# Designing a minibinder for ClpS

The target is the ATP-dependent Clp protease adapter protein ClpS, from Actinomycetota.

Target sequence: MFILFSNLNSESETEVENSPVLTEEGDPTASTDEDVPWIVLVWNDPINLMSYVTHVLQKLFGYSTEKATQLMLDVHNKGRAVVSNGSKEKAELDVFRLHEYGLWATMQKDS

Starting binder, 65 residues: QSFEEIYEKLANKDEKAREKLYKEFAKQQGISLEEFYKKYSPERRERIIEGKLRMFRFKLKKKNQ

Co-folded model of the target and the binder:
Amino acid sequence: MFILFSNLNSESETEVENSPVLTEEGDPTASTDEDVPWIVLVWNDPINLMSYVTHVLQKLFGYSTEKATQLMLDVHNKGRAVVSNGSKEKAELDVFRLHEYGLWATMQKDS
Amino acid sequence: QSFEEIYEKLANKDEKAREKLYKEFAKQQGISLEEFYKKYSPERRERIIEGKLRMFRFKLKKKNQ
């Protein structure tokens, strides 16, 4: 469903059954002609509990215990790990969700 | 300072404790605190705090069990 600009003006006091968000941006998918993917990094935080990091990676990304544990060990031992990649929009969502679970996360173009 | 104290301050909306977290998060991104406030709306900042509280609650439950 693409943005339906102006739907807010149709307005009864009940919320009209329109798209949940009034934005144009839902249309662009991840891919561009340049094929420059974004990566999402989780950074070590000394107060994090290792099992919590593993738990969050499984919850958000559906990783097996083995994969999530390896990524957690990379965060702990190497200071950071790449936990996902994709379009800019996907990476932005992944960073947002990681913040919601208290993990320090950033994103950057994969060079 | 104990993680129980940090949890209590964050849960009670202590602005100094919140600002300290924002400074650390801004540092990880390589931006100033001022840039952090411009980049993150009040609503998103609340989500960041709730995320950290979620982690602290997980940690406290493990310690108490």
């Amino acid at each position: 469903m693409f943005i339906l600009f102006s739907n807010l003006n149709s307005e009864s006091e009940t919320e009209v059954e329109n798209s949940p968000v009034l934005t144009e941006e839902g249309d662009p998918t991840a891919s561009t002609d340049e094929d420059v993917p974004w990566i999402v990094l989780v950074w070590n935080d000394p107060i994090n509990l290792m099992s919590y990091v593993t738990h969050v990676l499984q919850k958000l990304f559906g990783y097996s215990t083995e994969k999530a544990t390896q990524l957690m060990l990379d965060v702990h031992n190497k200071g950071r790990a790449v936990v996902s990649n994709g379009s800019k929009e996907k990476a932005e969502l992944d960073v947002f969700r990681l913040h919601e679970y208290g993990l320090w996360a950033t994103m950057q173009k994969d060079s | 300072q104990s993680f129980e104290e940090i949890y209590e301050k964050l849960a009670n909306k202590d602005e100094k404790a919140r600002e300290k977290l924002y400074k650390e998060f801004a540092k990880q991104q390589g931006i100033s605190l001022e840039e952090f406030y411009k980049k993150y709306s009040p609503e998103r900042r609340e989500r960041i705090i709730e995320g950290k509280l979620r982690m602290f609650r997980f940690k406290l439950k493990k310690k108490n069990q």

All the structures and binding outcomes here are computed predictions, with no measurements behind them.

## The binder's fourth helix and the target's Tyr52

The first candidate pairs Lys38 to Tyr with Phe58 to Trp. Lys38, in the binder's third helix, has no steady contact with the target, while Phe58, in the fourth, rests against the target's Ser51 and Tyr52. The variant is predicted to bind far better and becomes the running best. Tyr38 still has no lasting partner on ClpS, and Trp58 lies on Tyr52. A broader ring plausibly suits that aromatic neighbor, though the two mutations cannot be credited separately.

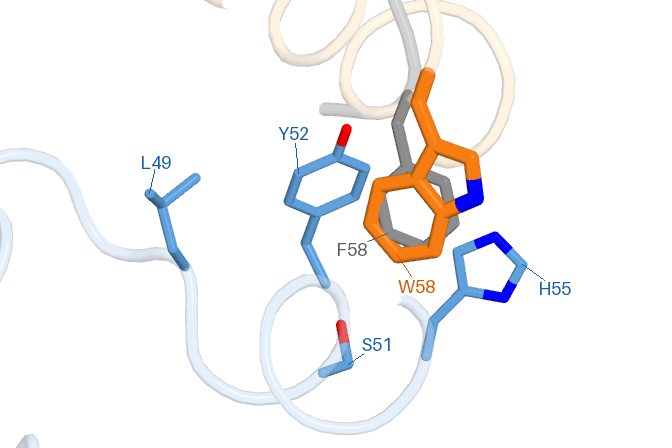
Phe58 to Trp near the target's Ser51, Tyr52 and His55, with the old side chain in gray, the new one in orange and target residues in blue. Throughout, dashed lines are the polar contacts of just the one model drawn; the description keeps to bonds found in a majority of the models.

Next come Arg18 to Met, at a second-helix position with no regular target contact, and Trp58 to Tyr, replacing the ring that covers Tyr52. The predicted outcome is a loss of affinity, so neither is kept. Met18 stays out of the interface, and Tyr58 touches both Tyr52 and the target's His55. Tryptophan's larger surface may matter more than an extra neighbor, but Met18 could also contribute.

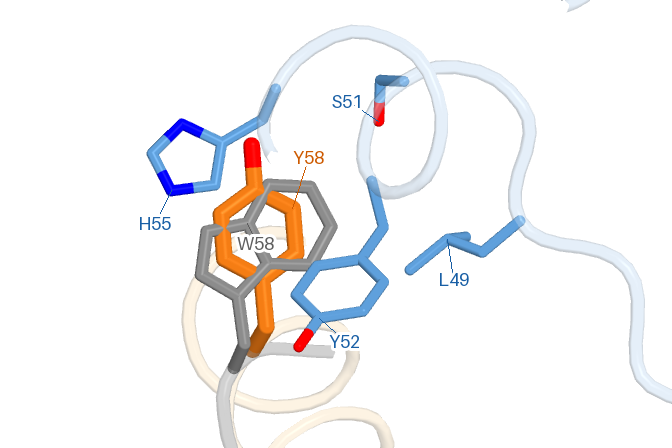
Trp58 to Tyr beside the target's Tyr52 and His55.

## Around the target's Trp104 and Leu49

Phe25 to Tyr adds a hydroxyl to a ring in the binder's second helix that sits against the target's Trp104. Against the running best, this variant wins on predicted affinity and takes its place. Tyr25 keeps Trp104 and also reaches the target's Asp45, probably a good match for a ring with a polar tip. Elsewhere, binder Ile6 meets target Ile47, binder Gln28 hydrogen-bonds to the backbone of target Asn44, and binder Phe36 settles on Trp104 as binder Lys52 leaves it.

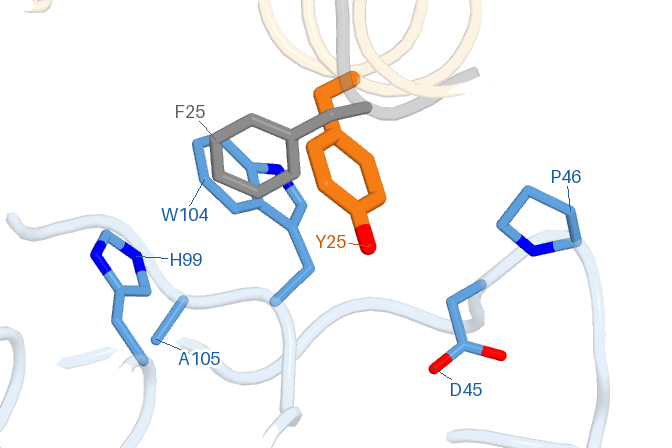
Phe25 to Tyr with the target's Asp45 and Trp104.

The following candidate combines Tyr25 to Asp with Met55 to Leu. Tyr25 spans Asp45 and Trp104, and Met55, in the fourth helix, nestles against the target's Leu49 and Tyr52. Relative to the running best, the pair makes a far poorer binder in the prediction and is dropped. No reliable bound arrangement emerges. Asp25 would remove a ring and put a negative charge near Asp45, while branched leucine may fit less well than methionine. Either could be responsible.

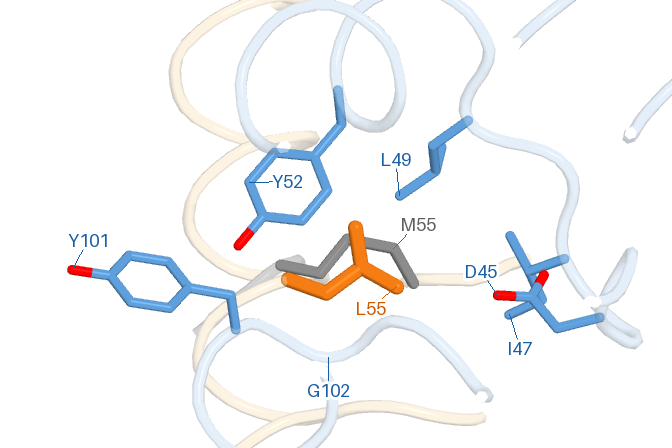
Met55 to Leu, overlaid on the earlier design's pose, near the target's Leu49 and Tyr52.

Met55 to Glu changes only the side chain that lies against Leu49 and Tyr52. Compared with the running best, this binder shows a large predicted loss of affinity. Its placement on ClpS is uncertain, but a likely explanation is the cost of burying a charge among largely nonpolar neighbors.

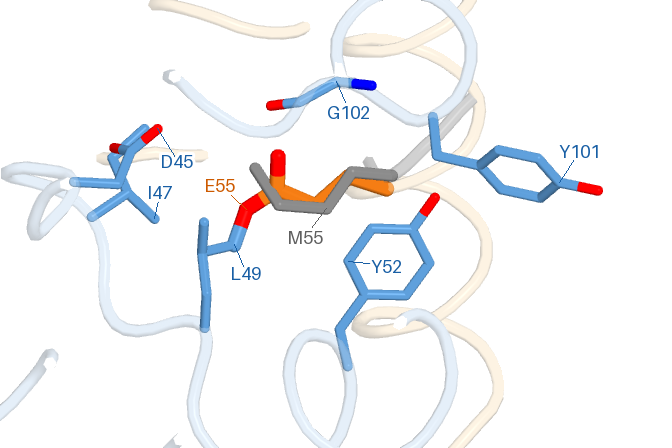
Met55 to Glu among the target's Ile47, Leu49 and Tyr52.

Asp14 to Gln alters a loop residue of the binder that has no steady hold on the target. Predicted binding strength is far lower than for the running best. The variant finds no convincing pose, and the contacts do not explain why. Aspartates often stabilize the start of a helix, so the binder's own fold may be affected.

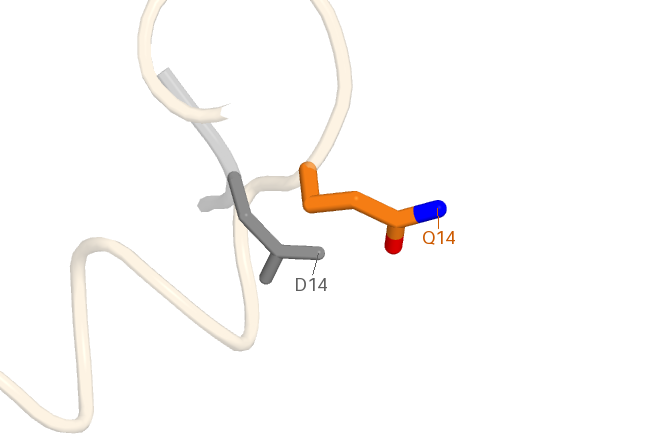
Asp14 to Gln, overlaid on the earlier design's pose, with no target residue near enough to draw.

Met55 to Trp offers Leu49 and Tyr52 a large ring in place of the flexible chain they normally touch. The prediction is that it binds far worse, and Met55 stays. Again the complex has no dependable arrangement. Taken with the glutamate result, this suggests that the site needs a slender, adaptable shape as well as nonpolar character.

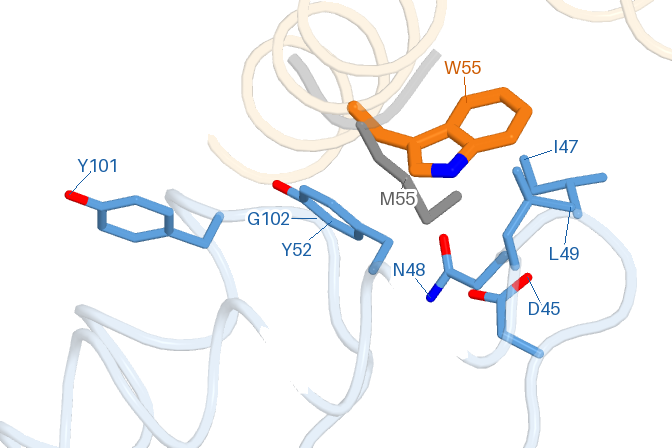
Met55 to Trp among the target's Ile47, Asn48, Leu49 and Tyr52.

## The target's Asp45, Pro46 and neighbors

Lys52 to Asn shortens a fourth-helix residue that forms a salt bridge with the target's Asp45 and lies against its Gly102, hydrogen-bonding to the backbone there. The predicted outcome is a steep drop in affinity. Asn52 only grazes Gly102, and the binder shifts, losing contacts with the target's Asn44, Pro46 and Ile47. New interactions, including a salt bridge from binder Arg47 to target Glu100, evidently do not compensate. Lysine's reach and charge seem to anchor the pose.

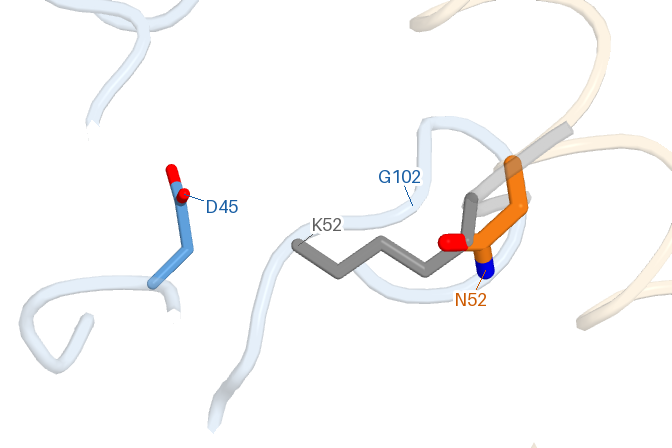
Lys52 to Asn with the target's Asp45 and Gly102.

Glu24 to Lys reverses the charge of a second-helix residue that leans on the target's Pro46. Against the running best, it ties on predicted affinity and is not adopted. Lys24 leans on Pro46 too, suggesting that the carbon stem matters more than the charged tip. Meanwhile, binder Arg44 gains a hydrogen bond to target His99, and binder Arg47 and Arg54 lose contacts with Glu100.

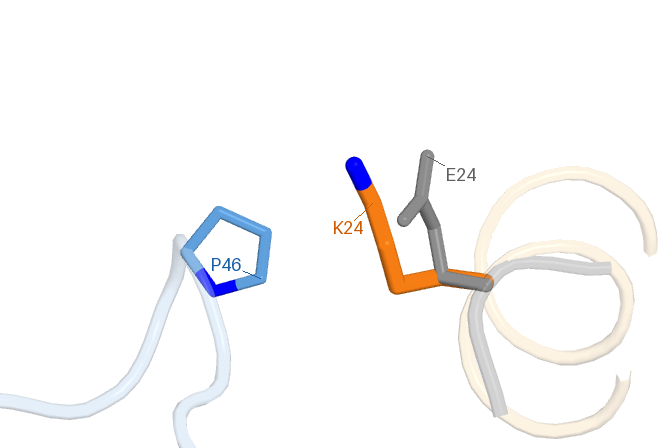
Glu24 to Lys next to the target's Pro46.

Arg18 to Met returns, now with Leu21 to Lys. Both sit in the binder's second helix, where Arg18 has no steady target partner and Leu21 just brushes Pro46. Relative to the running best, the pair is predicted to make a much poorer binder. No trustworthy pose results. Leu21 may help pack the binder's own helices, a job ill suited to a charged lysine, but its mutation is not tested alone.

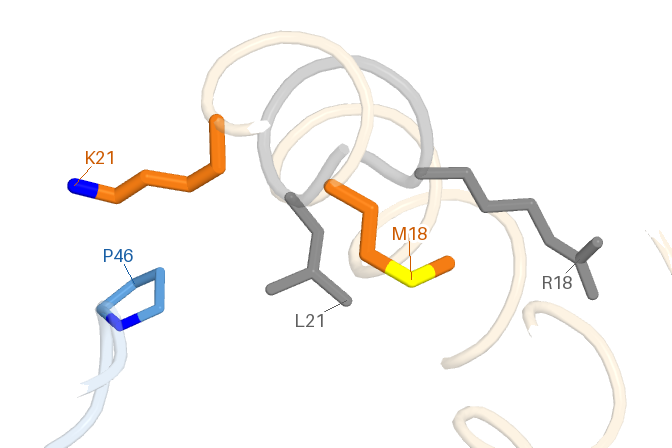
Leu21 to Lys and Arg18 to Met, overlaid on the earlier design's pose, with the target's Pro46.

Another candidate joins Arg18 to Met, away from the interface, with Met55 to Glu, at the contact with Leu49 and Tyr52. Compared with the running best, it shows a large loss of computed affinity. This time a pose is available: Glu55 lies against the target's Asn48 and Tyr52 and hydrogen-bonds to Asn48 and the backbone of Leu49. Since Glu55 also fares badly alone, these polar contacts appear to be a poor substitute for methionine's nonpolar packing.

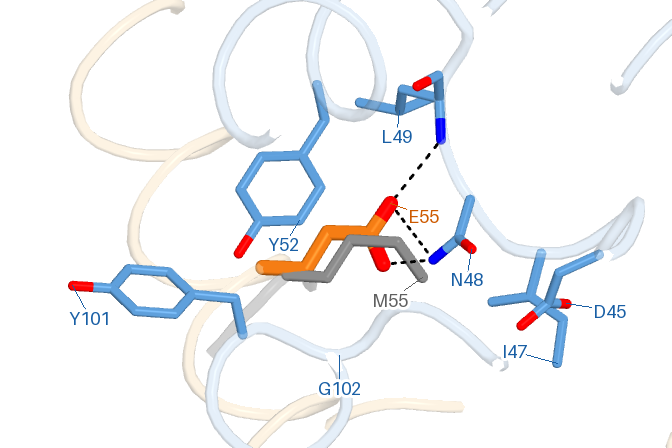
Met55 to Glu with the target's Asn48, Leu49 and Tyr52.

## The target's Trp43 and Trp104 strand and loop

Gln28 to Thr changes a residue in the binder's second helix that rests on the target's Trp43 and hydrogen-bonds to the backbone of Asn44. Predicted binding strength is higher than for the running best, and Thr28 is carried forward. It gives up the Asn44 bond but touches both Trp43 and Trp104, forming a hydrogen bond with the latter. A compact side chain with both a methyl and a hydroxyl seems well suited to these tryptophans.

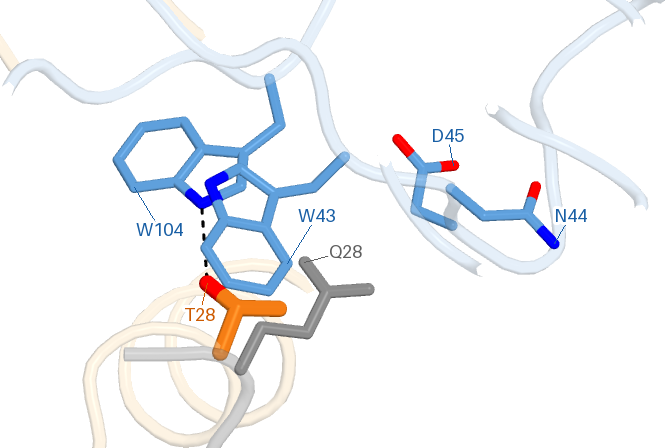
Gln28 to Thr with the target's Trp43, Asn44 and Trp104.

Arg18 to Met is next paired with Ile48 to Met. Arg18 still lacks a steady target contact, while Ile48, in the fourth helix, sits against the target's His99 and Trp104. The variant is expected to bind better, so both mutations enter the running best. Met48 keeps the same partners, and Met18 has none. Binder Gln29 gains a contact with Trp43, while Tyr25 loses a hydrogen bond it had formed with Asp45. An unbranched methionine may mold better to the two rings, but neither mutation can claim the gain alone.

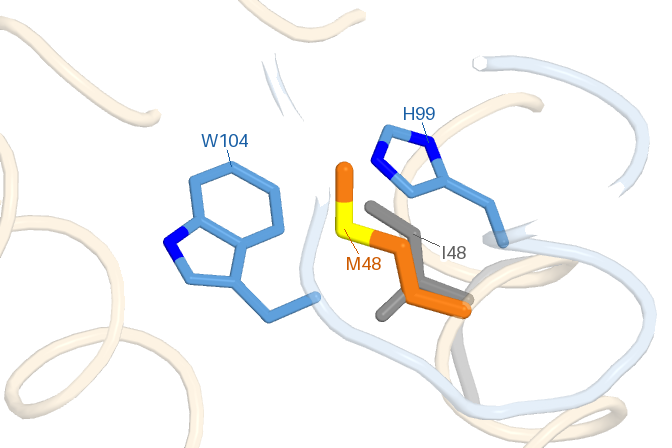
Ile48 to Met against the target's His99 and Trp104.

Phe3 to Ile comes together with Gln29 to Leu. Phe3, in the binder's first helix, covers the target's Leu49, and Gln29, in the second, touches Trp43, Trp104 and Thr106. The predicted outcome is weaker binding, and both are set aside. Ile3 no longer holds on to the target, and Leu29 retains only Trp104. Both replacements are shorter, so lost reach at either site could explain it.

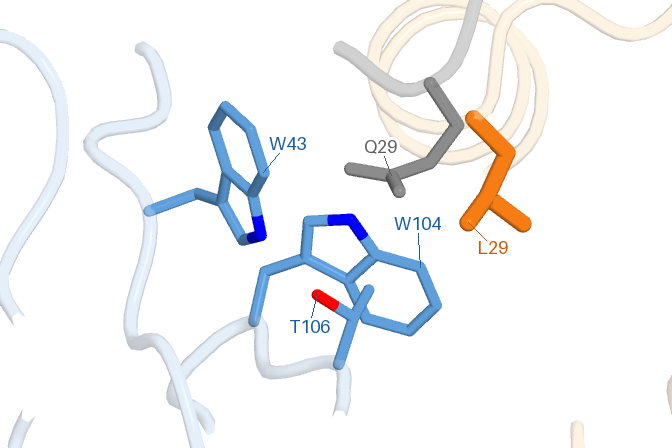
Gln29 to Leu near the target's Trp43, Trp104 and Thr106.

## The binder's third and fourth helices and the loop between

Lys59 to Pro replaces a fourth-helix side chain that lies along the target's Leu49. Against the running best, it loses heavily on predicted affinity. Pro59 makes no lasting target contact, and binder Leu21 comes away from target Ile47. Proline cannot donate a backbone hydrogen bond, so it probably distorts the helix as well as leaving Leu49 less covered.

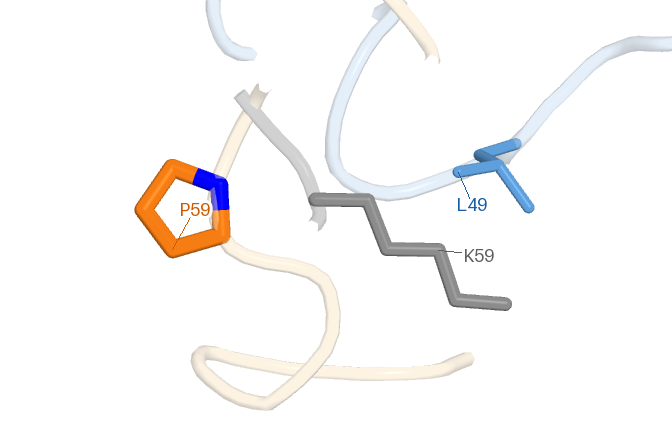
Lys59 to Pro near the target's Leu49.

Arg54 to Glu reverses a charge on the same helix, where the arginine hydrogen-bonds to the backbone of the target's Glu100 and rests on Tyr101. Relative to the running best, the mutation makes a poorer binder in the prediction. Glu54 makes only glancing contact with Tyr52 and Glu100, and Leu21 again loses Ile47. Glutamate cannot donate the hydrogen bond, and Glu100 may repel it.

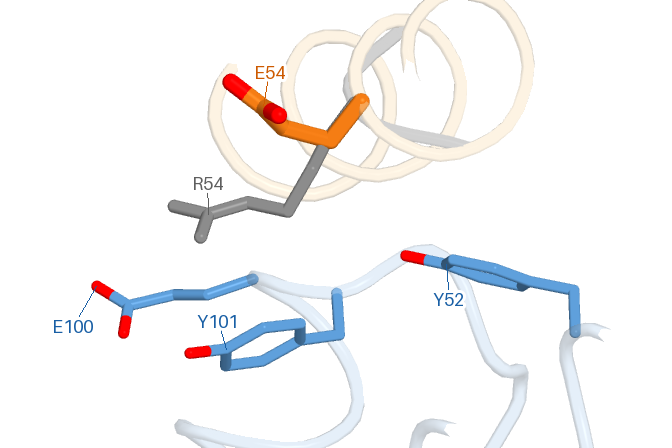
Arg54 to Glu with the target's Tyr52, Glu100 and Tyr101.

Tyr40 to Gln removes a ring that reaches the target's Trp104 from the loop between the binder's third and fourth helices. Compared with the running best, the variant shows a large predicted loss of affinity. Gln40 has no steady target partner, and Thr28 loses both its packing and its hydrogen bond with Trp104, although binder Arg47 picks up His99. Tyr40 seems to support a whole cluster around the tryptophan.

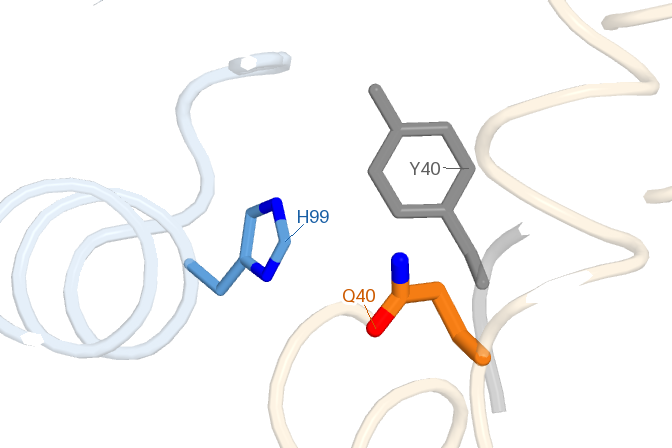
Tyr40 to Gln, with the old binder overlaid on the new pose and the target's His99 shown.

Phe36 to Ala is combined with Lys59 to Tyr. Phe36, in the binder's third helix, presses on Trp104, while Lys59 lies along Leu49. Predicted binding strength falls far below that of the running best. Tyr59 still touches Leu49, but Ala36 has no stable target contact, and Thr28 loses its hydrogen bond to Trp104. The missing phenylalanine ring is the likelier cause, though Tyr59 cannot be ruled out.

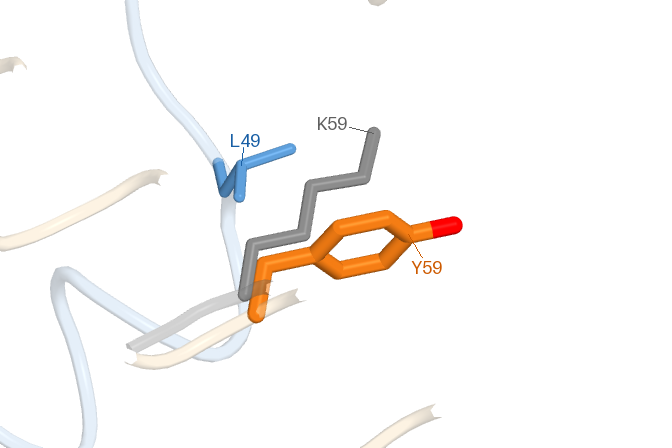
Lys59 to Tyr beside the target's Leu49.

## The whole interface

The best design overall carries Arg18 to Met, Phe25 to Tyr, Gln28 to Thr, Lys38 to Tyr, Ile48 to Met and Phe58 to Trp. It is predicted to bind far better than the starting binder, with a confidently modelled interface.

Final sequence: QSFEEIYEKLANKDEKAMEKLYKEYAKTQGISLEEFYYKYSPERRERMIEGKLRMFRWKLKKKNQ

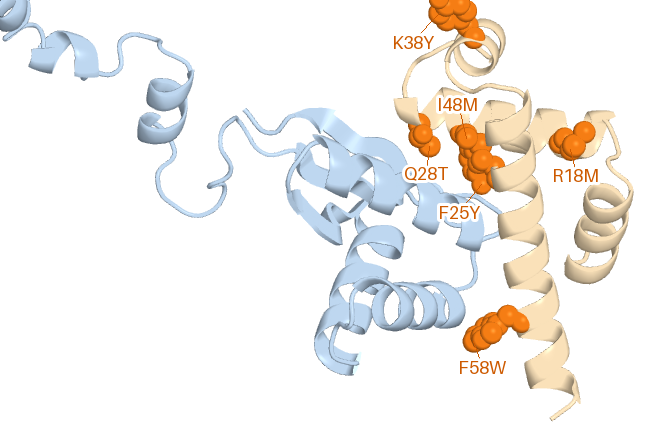
The final complex, with the target in pale blue, the binder in pale orange and side chains that differ from the start as orange spheres.

The predictions favor surrounding the target's Trp104 with aromatic rings at binder positions 25, 36 and 40, a small hydrogen-bonding threonine at 28 and, less certainly, methionine at 48 and glutamine at 29. Across the target's Ile47, Leu49 and Tyr52, they favor flexible methionine at binder position 55, apparently helped by a broad tryptophan at 58 and phenylalanine at 3. They also favor long, positively charged side chains at binder positions 52 and 54, to reach the target's Asp45 and the backbone of Gly102 and Glu100. Position 24 accepts either glutamate or lysine.

The modelled results argue against charge or bulk at binder position 55, a short neutral residue at 52, an acid at 54, proline at 59 and stripping rings from around Trp104. They also favor leaving the binder's Asp14, and probably Leu21, in place, since a residue can matter even when it makes little contact with ClpS.